A single tyrosine, with several binder side chains gathered around its ring, was the landmark of this largely helical site. The target was a DUF86 domain-containing protein from Clostridiaceae, and the binder was a nanobody.

Target sequence: MNQNENIEILSEAVGYCEKLYSGMNKMVINISERNLIDIETYFKNILEGFNWVLEVSVYASRIIGEKLDLKQIQEKIQKYIDGYNNLDLLYVADVVEFELMPQVEIFYDIINRTLSNI

Starting nanobody: EVQLVESGGGVVQPGGSLRLSCAASGFTLSRHIMYWYRQAAGIERELIAAITPRGGTNYVDSVKGRFTISRDNSENTMYLQMNSLRAEDTGLYYCARVYVEANRKKAIVELIWGQGTLVTVSS

Structure prediction before any mutation:
């Protein structure tokens, strides 16, 4: 049984969900205050972090016999990308706050429940 | 261009052994969580095993102790060693990964597979 390696990756992902969620919230706040100095760095880092947590979350969901709606998640990411490319940052903030951040909450819940069952 | 090619299937008697291979191209296999699925006739594809970048493994109960997932990073290849095969193990075997492409232009999130390799367990 290779449970130590599973505990390690899932535990790392829990901590990363918290960091990602905090970074998303900071991006939303920065946009609302028209603080755009680091906006491209936030955009890129959120994409990168979200992709990694998504991969781990699919793994976790398979362990506990649940399904993530990958098409729906893809649509949320696409909205984020489209908003940024169109320079519609108020829309980007809405997508982050009302679609991506709730999706990270779902990832966080799945990963924590998987850790409890192994 | 991301591709997965399964091989090593064949006909074997109950109690026999087979080793399946999954050759990956277009990405580094060891950086991703990789899966083995199988599909018996008339049934949905089922997950049977997974391996993580750090070497963590997970198996469904029906194959625990009989199947072993492993990889050779120098060959960019994953394996499924199948021992003590049973008639109910008959099916088409696929390797898979979650493919995530999200960049400044597009998002793609999907499960991708190879064409599969057939395992038949019969007397």

Residues were numbered sequentially along each chain, without an antibody scheme. The tyrosine, target Tyr59, lay against binder Ile33 and Tyr35 from CDR1 and Ala50, Thr52 and Asn58 from CDR2. CDR2 also reached the acidic start of the target chain, while CDR3 crossed a more hydrophobic surface that included target Leu54, Val58 and Leu70.

All structures here were computed, and every effect on binding was a prediction drawn from them, not a measurement. Each mutant carried substitutions in the nanobody and was compared with the baseline, the best design up to that point.

## Mutant 1: positions 52 and 102

In p.Thr52Val + p.Ala102Ser, the original CDR2 threonine had rested on target Tyr59 and the CDR3 alanine on target Leu47. The pair was predicted to be beneficial and became the baseline. Val52 added target Glu5 and Ile9 to its contacts, while Ser102 kept its packing and hydrogen-bonded to target Asn51. Either the greasier valine or the new hydroxyl could have supplied the gain.

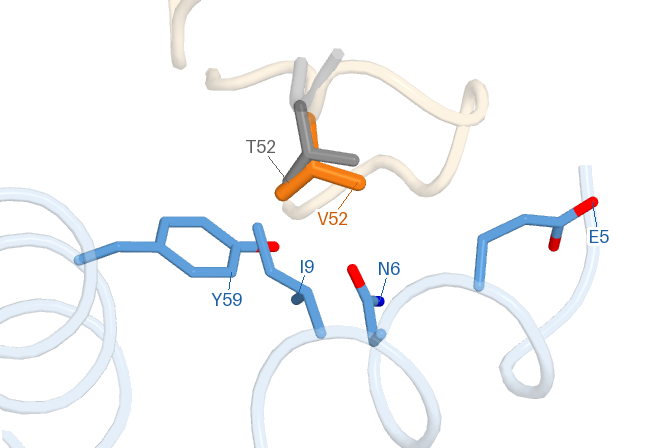
The substitution p.Thr52Val, with the old side chain gray, the new one orange, and target Glu5, Asn6, Ile9 and Tyr59 blue. Only one of the repeated predictions is pictured each time, with dashes for its possible hydrogen bonds; the discussion ignores those that don't recur across predictions.

## Mutant 2: positions 35 and 54

Before p.Tyr35Phe + p.Arg54Leu, binder Tyr35 lay against target Tyr59, and Arg54 in CDR2 touched target Glu5 and formed a salt bridge with Glu8. By the model, this mutant was far less likely to bind. Both new residues still packed against the target, but the salt bridge disappeared. Leucine probably suited the acidic patch poorly, although the missing tyrosine hydroxyl may also have mattered.

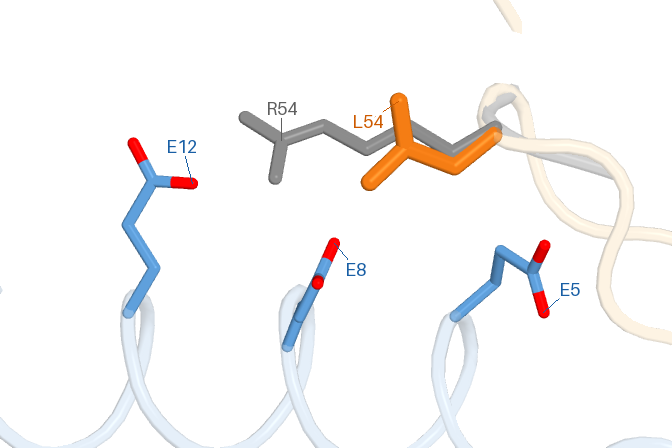
The substitution p.Arg54Leu beside target Glu5, Glu8 and Glu12.

## Mutant 3: positions 54, 56 and 105

The set p.Arg54Asn + p.Gly56Lys + p.Lys105Tyr replaced the same arginine, a CDR2 glycine grazing the target's N-terminal region, and a CDR3 lysine whose backbone hydrogen-bonded to target Gln78. It was predicted to be very harmful. Tyr105 kept that bond and Lys56 met target Glu5, but Asn54 hardly reached the glutamates, and binder Thr57 lost its backbone bond to target Asn6. Lost charge pairing and a disturbed CDR2 were plausible causes.

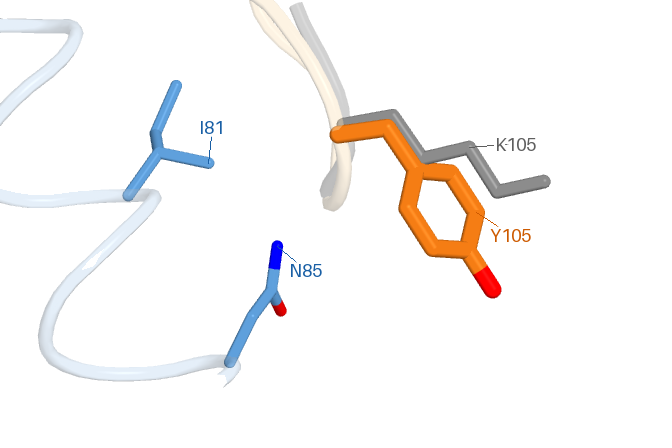
The substitution p.Lys105Tyr with target Ile81 and Asn85.

## Mutant 4: positions 33 and 103

In p.Ile33Leu + p.Asn103Val, the isoleucine had contacted target Ile9, Glu55 and Tyr59, while the CDR3 asparagine only brushed target Ile81. The prediction was strongly deleterious. Leu33 lost the Ile9 contact and a backbone hydrogen bond to Glu55, Val103 found no lasting partner, and binder Val52 also left Ile9. Moving the side chain's branch point may have unsettled this cluster.

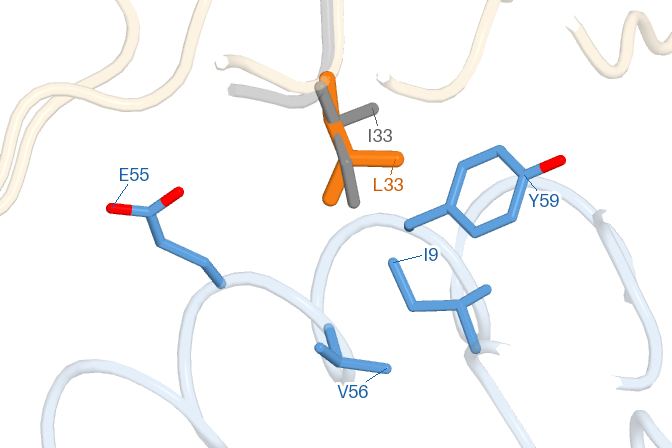
The substitution p.Ile33Leu among target Ile9, Glu55, Val56 and Tyr59.

## Mutant 5: positions 102 and 103

The pair p.Ser102Phe + p.Asn103Val altered that asparagine again, along with the serine touching target Leu47 and Asn51. It was predicted to be harmful. Phe102 traded those partners for target Ile81, Val103 made no steady contact, and binder Arg104 lost its hold on target Glu40, Tyr84 and Asn85. The bulky ring may have displaced the loop tip.

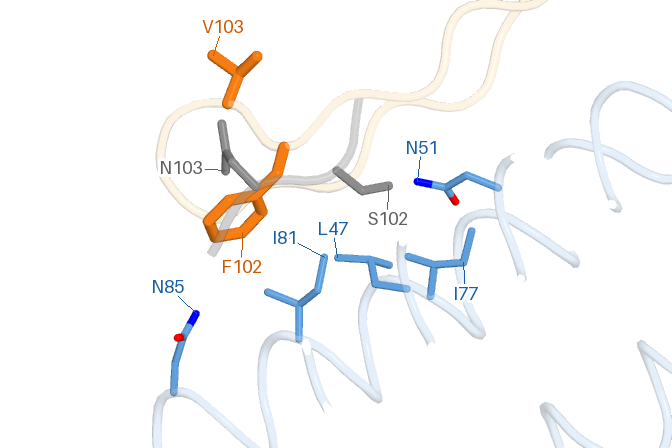
The pair p.Ser102Phe + p.Asn103Val with target Leu47, Asn51, Ile81 and Asn85.

## Mutant 6: positions 32 and 107

Before p.His32Tyr + p.Ala107Val, the CDR1 histidine hydrogen-bonded to target Glu55, and the CDR3 alanine sat against target Ile77 and Gln78. Binding became much less likely, by the model. Val107 gained target Gln74 but lost a backbone bond to Gln78. Tyr32 scarcely reached Glu55, and binder Ile33 lost that glutamate too, suggesting that added bulk had pushed hydrogen-bonding partners apart.

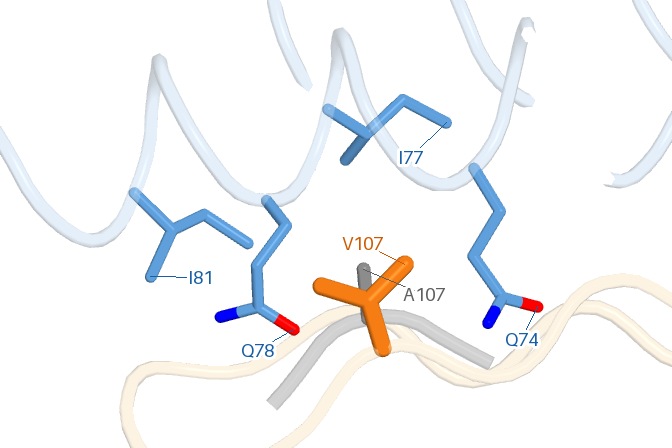
The substitution p.Ala107Val beside target Gln74, Ile77, Gln78 and Ile81.

## Mutant 7: positions 54 and 100

With p.Arg54Thr + p.Val100Glu, the residues replaced were the arginine paired with target Glu8 and a CDR3 valine resting on target Asn51. The combination was predicted to be highly deleterious. No reliable bound arrangement emerged, so contacts could not explain it. Making the binder more negative opposite an acidic surface was one possible cause.

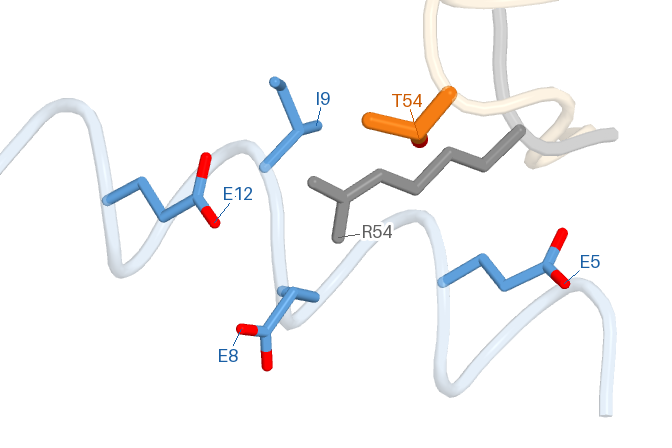
The substitution p.Arg54Thr with target Glu5, Glu8, Ile9 and Glu12.

## Mutant 8: positions 52 and 54

In p.Val52His + p.Arg54Lys, the valine had touched target Glu5, Ile9 and Tyr59, and the arginine had bridged to Glu8. The model made this mutant less likely to bind. Yet His52 gained a hydrogen bond to target Asn6, and Lys54 formed salt bridges with target Glu8 and Glu12. Binder Ala107 lost its packing against target Gln78, but the contacts otherwise offered little explanation.

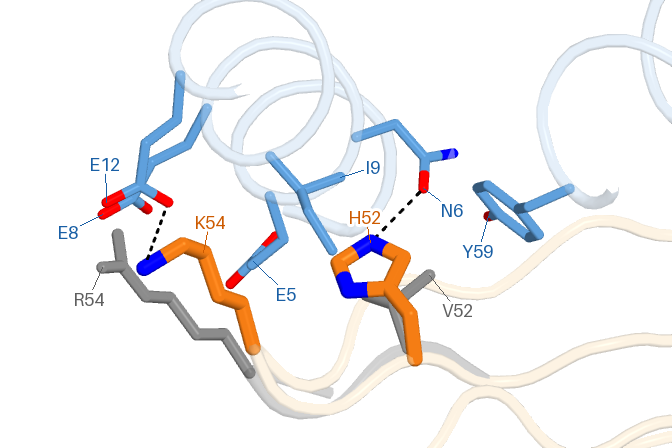
The pair p.Val52His + p.Arg54Lys with target Asn6, Glu8, Ile9, Glu12 and Tyr59.

## Mutant 9: positions 33 and 35

Both CDR1 residues changed by p.Ile33Val + p.Tyr35Asn had pressed against target Tyr59. The substitutions were predicted to be severely harmful, and the nanobody could not be placed with confidence. Shrinking both side chains may have left too little surface to hold the target's ring.

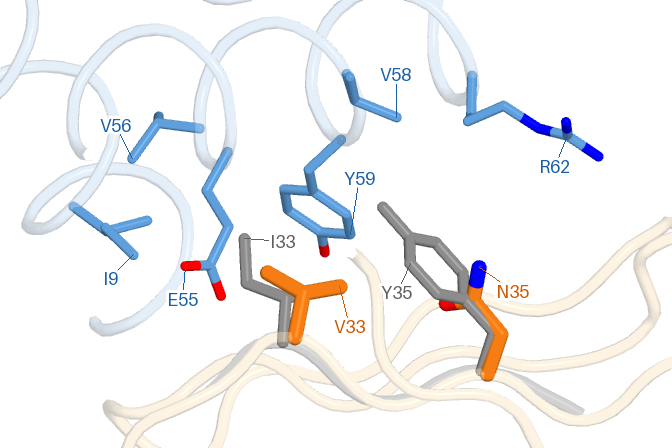
The pair p.Ile33Val + p.Tyr35Asn, laid onto the baseline's pose, with target Ile9, Glu55, Tyr59 and Arg62.

## Mutant 10: positions 35, 107 and 108

Before p.Tyr35Trp + p.Ala107Thr + p.Ile108Asn, the tyrosine met target Tyr59, the alanine met target Ile77 and Gln78, and the CDR3 isoleucine skimmed target Gln74. This mutant was far less likely to bind, by the model. Its pose was uncertain, so crowding at binder position 35 or 107 remained only a conjecture.

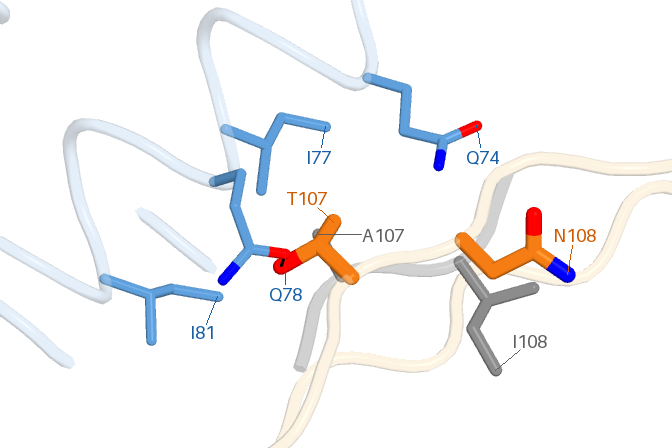
The substitutions p.Ala107Thr + p.Ile108Asn beside target Gln74, Ile77, Gln78 and Ile81.

## Mutant 11: positions 100 and 111

In the CDR3 pair p.Val100Ile + p.Leu111Phe, the valine had touched target Asn51, while the leucine had no consistent partner. The change was predicted to be helpful and was carried into the baseline. Ile100 extended to target Leu54 and Glu55, and Phe111 settled against target Val58, Arg62 and Leu70. Fuller hydrophobic packing apparently outweighed the loss of binder Tyr37's hydrogen bond to Arg62.

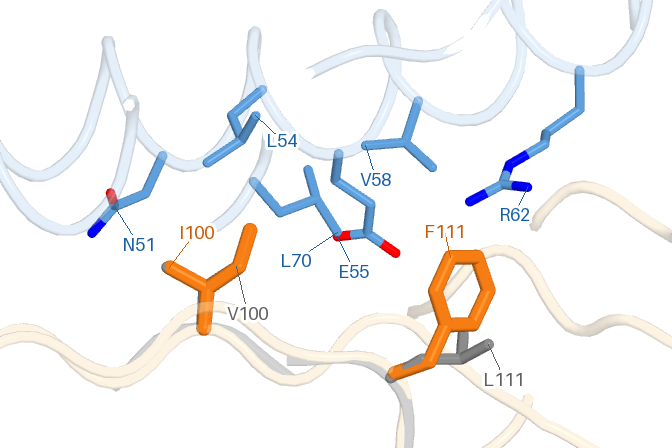
The pair p.Val100Ile + p.Leu111Phe with target Asn51, Leu54, Glu55, Val58, Arg62 and Leu70.

## Mutant 12: positions 56 and 58

Within CDR2, p.Gly56Ser + p.Asn58Asp replaced the glycine grazing target Asn2, Glu5 and Asn6 and the asparagine lying on target Tyr59. A strongly deleterious effect was predicted. Ser56 packed against Glu5 and hydrogen-bonded to Asn6, but Asp58 made only glancing contacts. A carboxylate may have been costly to bury beside the ring, or the loop may have needed glycine's flexibility.

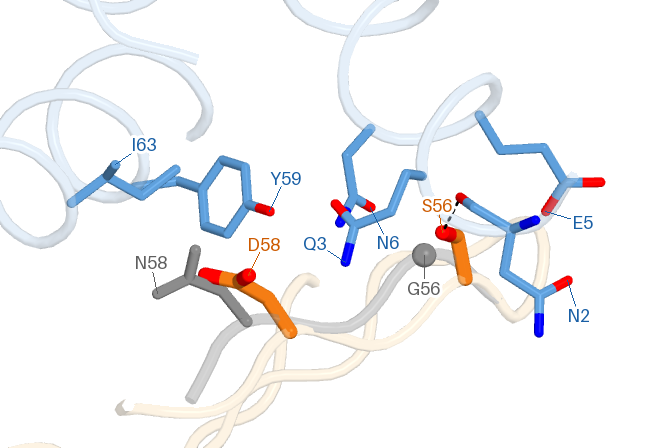
The pair p.Gly56Ser + p.Asn58Asp with target Glu5, Asn6, Tyr59 and Ile63.

## Mutant 13: positions 52 and 111

In p.Val52Ser + p.Phe111Tyr, the valine had contacted target Ile9 and Tyr59, and the phenylalanine target Val58, Arg62 and Leu70. By the model, binding was much less likely. No trustworthy pose was available, but placing hydroxyls against largely nonpolar patches could have carried a desolvation cost.

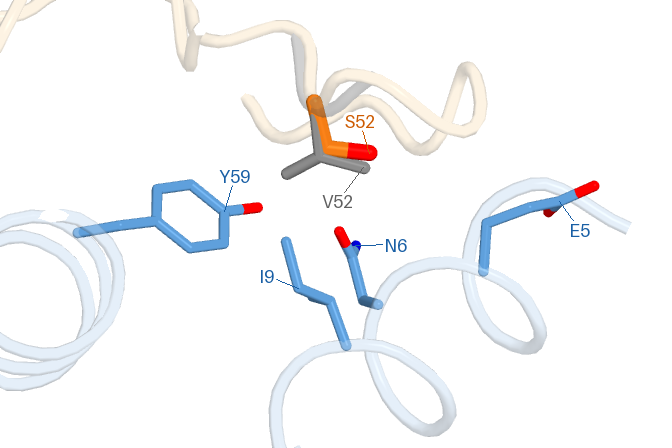
The substitution p.Val52Ser, laid onto the baseline's pose, with target Glu5, Asn6, Ile9 and Tyr59.

## Mutant 14: positions 52, 104 and 105

The set p.Val52Pro + p.Arg104Pro + p.Lys105Glu changed the same valine, a CDR3 arginine bonded to target Glu40 and Asn85, and the lysine whose backbone held target Gln78. It was predicted to be very harmful. Pro104 kept the backbone bond to Asn85 but lost the Glu40 salt bridge, while Pro52 and Glu105 only brushed the target. Lost packing and proline's rigidity were both possible causes.

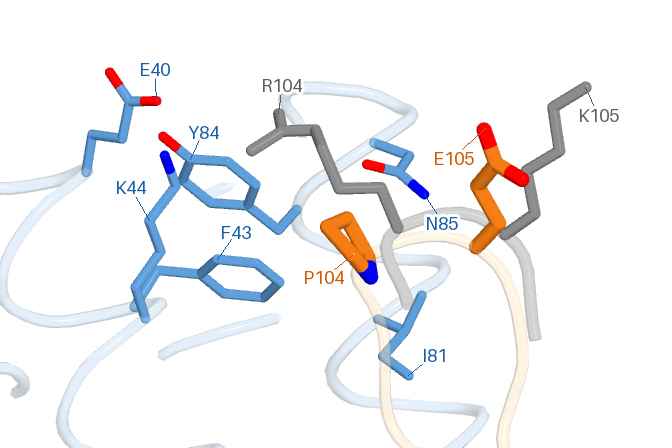
The substitutions p.Arg104Pro + p.Lys105Glu with target Glu40, Ile81, Tyr84 and Asn85.

## Mutant 15: positions 33 and 57

Before p.Ile33Leu + p.Thr57Leu, the isoleucine engaged target Glu55 and Tyr59, and the CDR2 threonine hydrogen-bonded to target Asn2 and Asn6. The prediction was highly deleterious. Leu33 kept its contacts, Leu57 exchanged the Asn2 bond for packing, and the binder framework gained polar contacts, so the explanation was incomplete. As in mutant 4, however, binder Val52 lost target Ile9, hinting that Leu33 disturbed its neighbors.

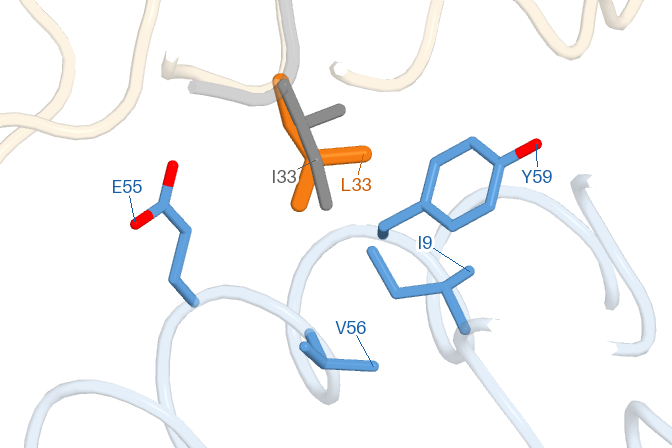
The substitution p.Ile33Leu beside target Ile9, Glu55, Val56 and Tyr59.

## Mutant 16: positions 32, 98 and 104

In p.His32Arg + p.Val98Leu + p.Arg104Gly, the histidine had hydrogen-bonded to target Glu55, the CDR3 valine had touched target Val58, and the arginine had held target Glu40 and Asn85. This mutant was more likely to bind, by the model, and became the baseline. Arg32 formed a salt bridge with Glu55, Leu98 stayed on Val58, and Gly104 kept the backbone bond to Asn85. Binder Tyr37 also regained target Arg62. The new charge pair may have helped offset the one lost at Glu40, though no substitution was tested alone.

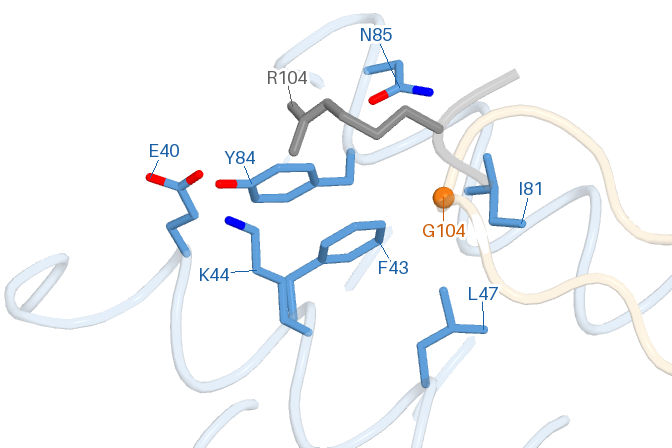
The substitution p.Arg104Gly with target Glu40, Phe43, Tyr84 and Asn85.

## Mutant 17: positions 50 and 56

The CDR2 pair p.Ala50Leu + p.Gly56Val enlarged an alanine against target Tyr59 and the glycine near target Glu5. It was predicted to be severely harmful. Leu50 and Val56 packed against those same partners, but binder Ile33 lost target Glu55, and binder Tyr35 lost its hydrogen bond to the Tyr59 backbone. Extra bulk probably shifted CDR1 out of position.

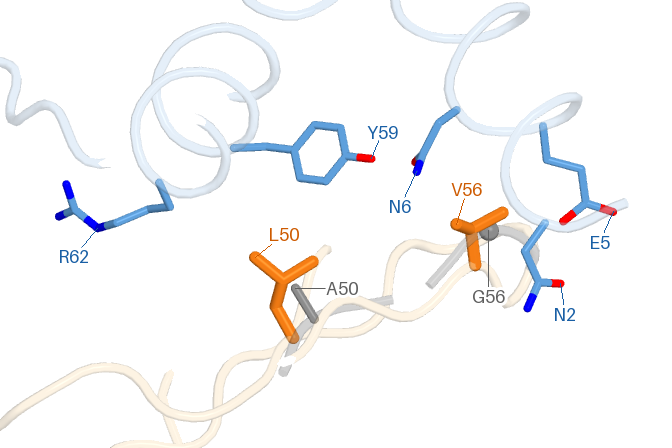
The pair p.Ala50Leu + p.Gly56Val with target Glu5, Asn6, Tyr59 and Arg62.

## Mutant 18: positions 35, 109 and 111

Before p.Tyr35Ile + p.Val109Ile + p.Phe111Gln, the tyrosine held target Tyr59, the CDR3 valine met target Leu54, Leu70 and Gln74, and the phenylalanine covered target Val58, Arg62 and Leu70. The model made binding far less likely. Ile109 added target Ile73, but Ile35 hardly reached Tyr59 and Gln111 had no stable contact. Losing the aromatic packing was the likeliest cause.

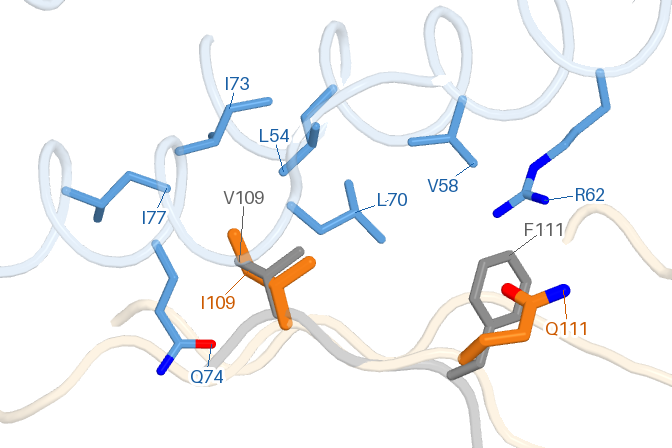
The substitutions p.Val109Ile + p.Phe111Gln with target Leu54, Val58, Arg62, Leu70, Ile73 and Gln74.

## What the predictions favored

Mutant 16 was the best design overall, carrying p.His32Arg + p.Thr52Val + p.Val98Leu + p.Val100Ile + p.Ala102Ser + p.Arg104Gly + p.Leu111Phe. By the model, it was far more likely to bind than the starting nanobody, and its interface was predicted with confidence.

Final nanobody: EVQLVESGGGVVQPGGSLRLSCAASGFTLSRRIMYWYRQAAGIERELIAAIVPRGGTNYVDSVKGRFTISRDNSENTMYLQMNSLRAEDTGLYYCARLYIESNGKKAIVEFIWGQGTLVTVSS

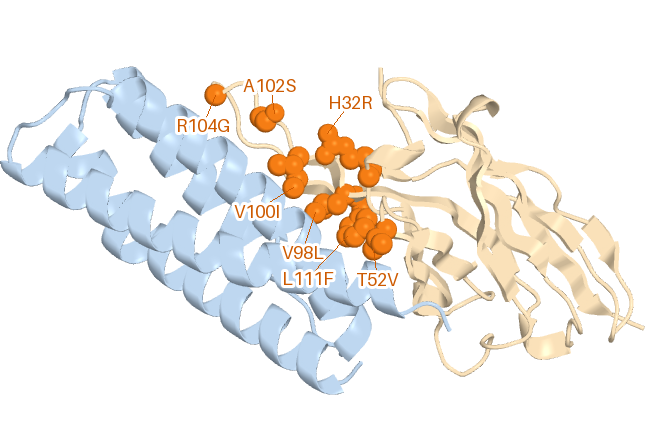
The whole final complex, with the target pale blue, the binder pale orange, and side chains that differ from the start as orange spheres.

Because substitutions always came in groups, the preferences at single positions were inferences. Around target Tyr59, the predictions favored a close fit from binder Ile33, Tyr35, a small Ala50, a nonpolar Val52 and an uncharged Asn58. At the acidic patches they favored positive partners, with binder Arg32 facing target Glu55 and binder Arg54 facing target Glu8.

Across target Leu54, Val58 and Leu70, they favored ample hydrophobic side chains, supplied by binder Leu98, Ile100, Val109 and Phe111. Backbone hydrogen bonds from binder positions 104, 107 and 109 tied CDR3 to target Asn85, Gln78 and Gln74, and glycine sufficed at 104.

The predictions argued against adding bulk at binder positions 50, 56 and 107, reshaping Ile33 or Tyr35, removing the positive charge at 54, or placing polar side chains at 52, 100 and 111. New contacts alone were a poor guide: the favored designs added them while preserving the packing around target Tyr59 and the backbone hydrogen bonds along the interface.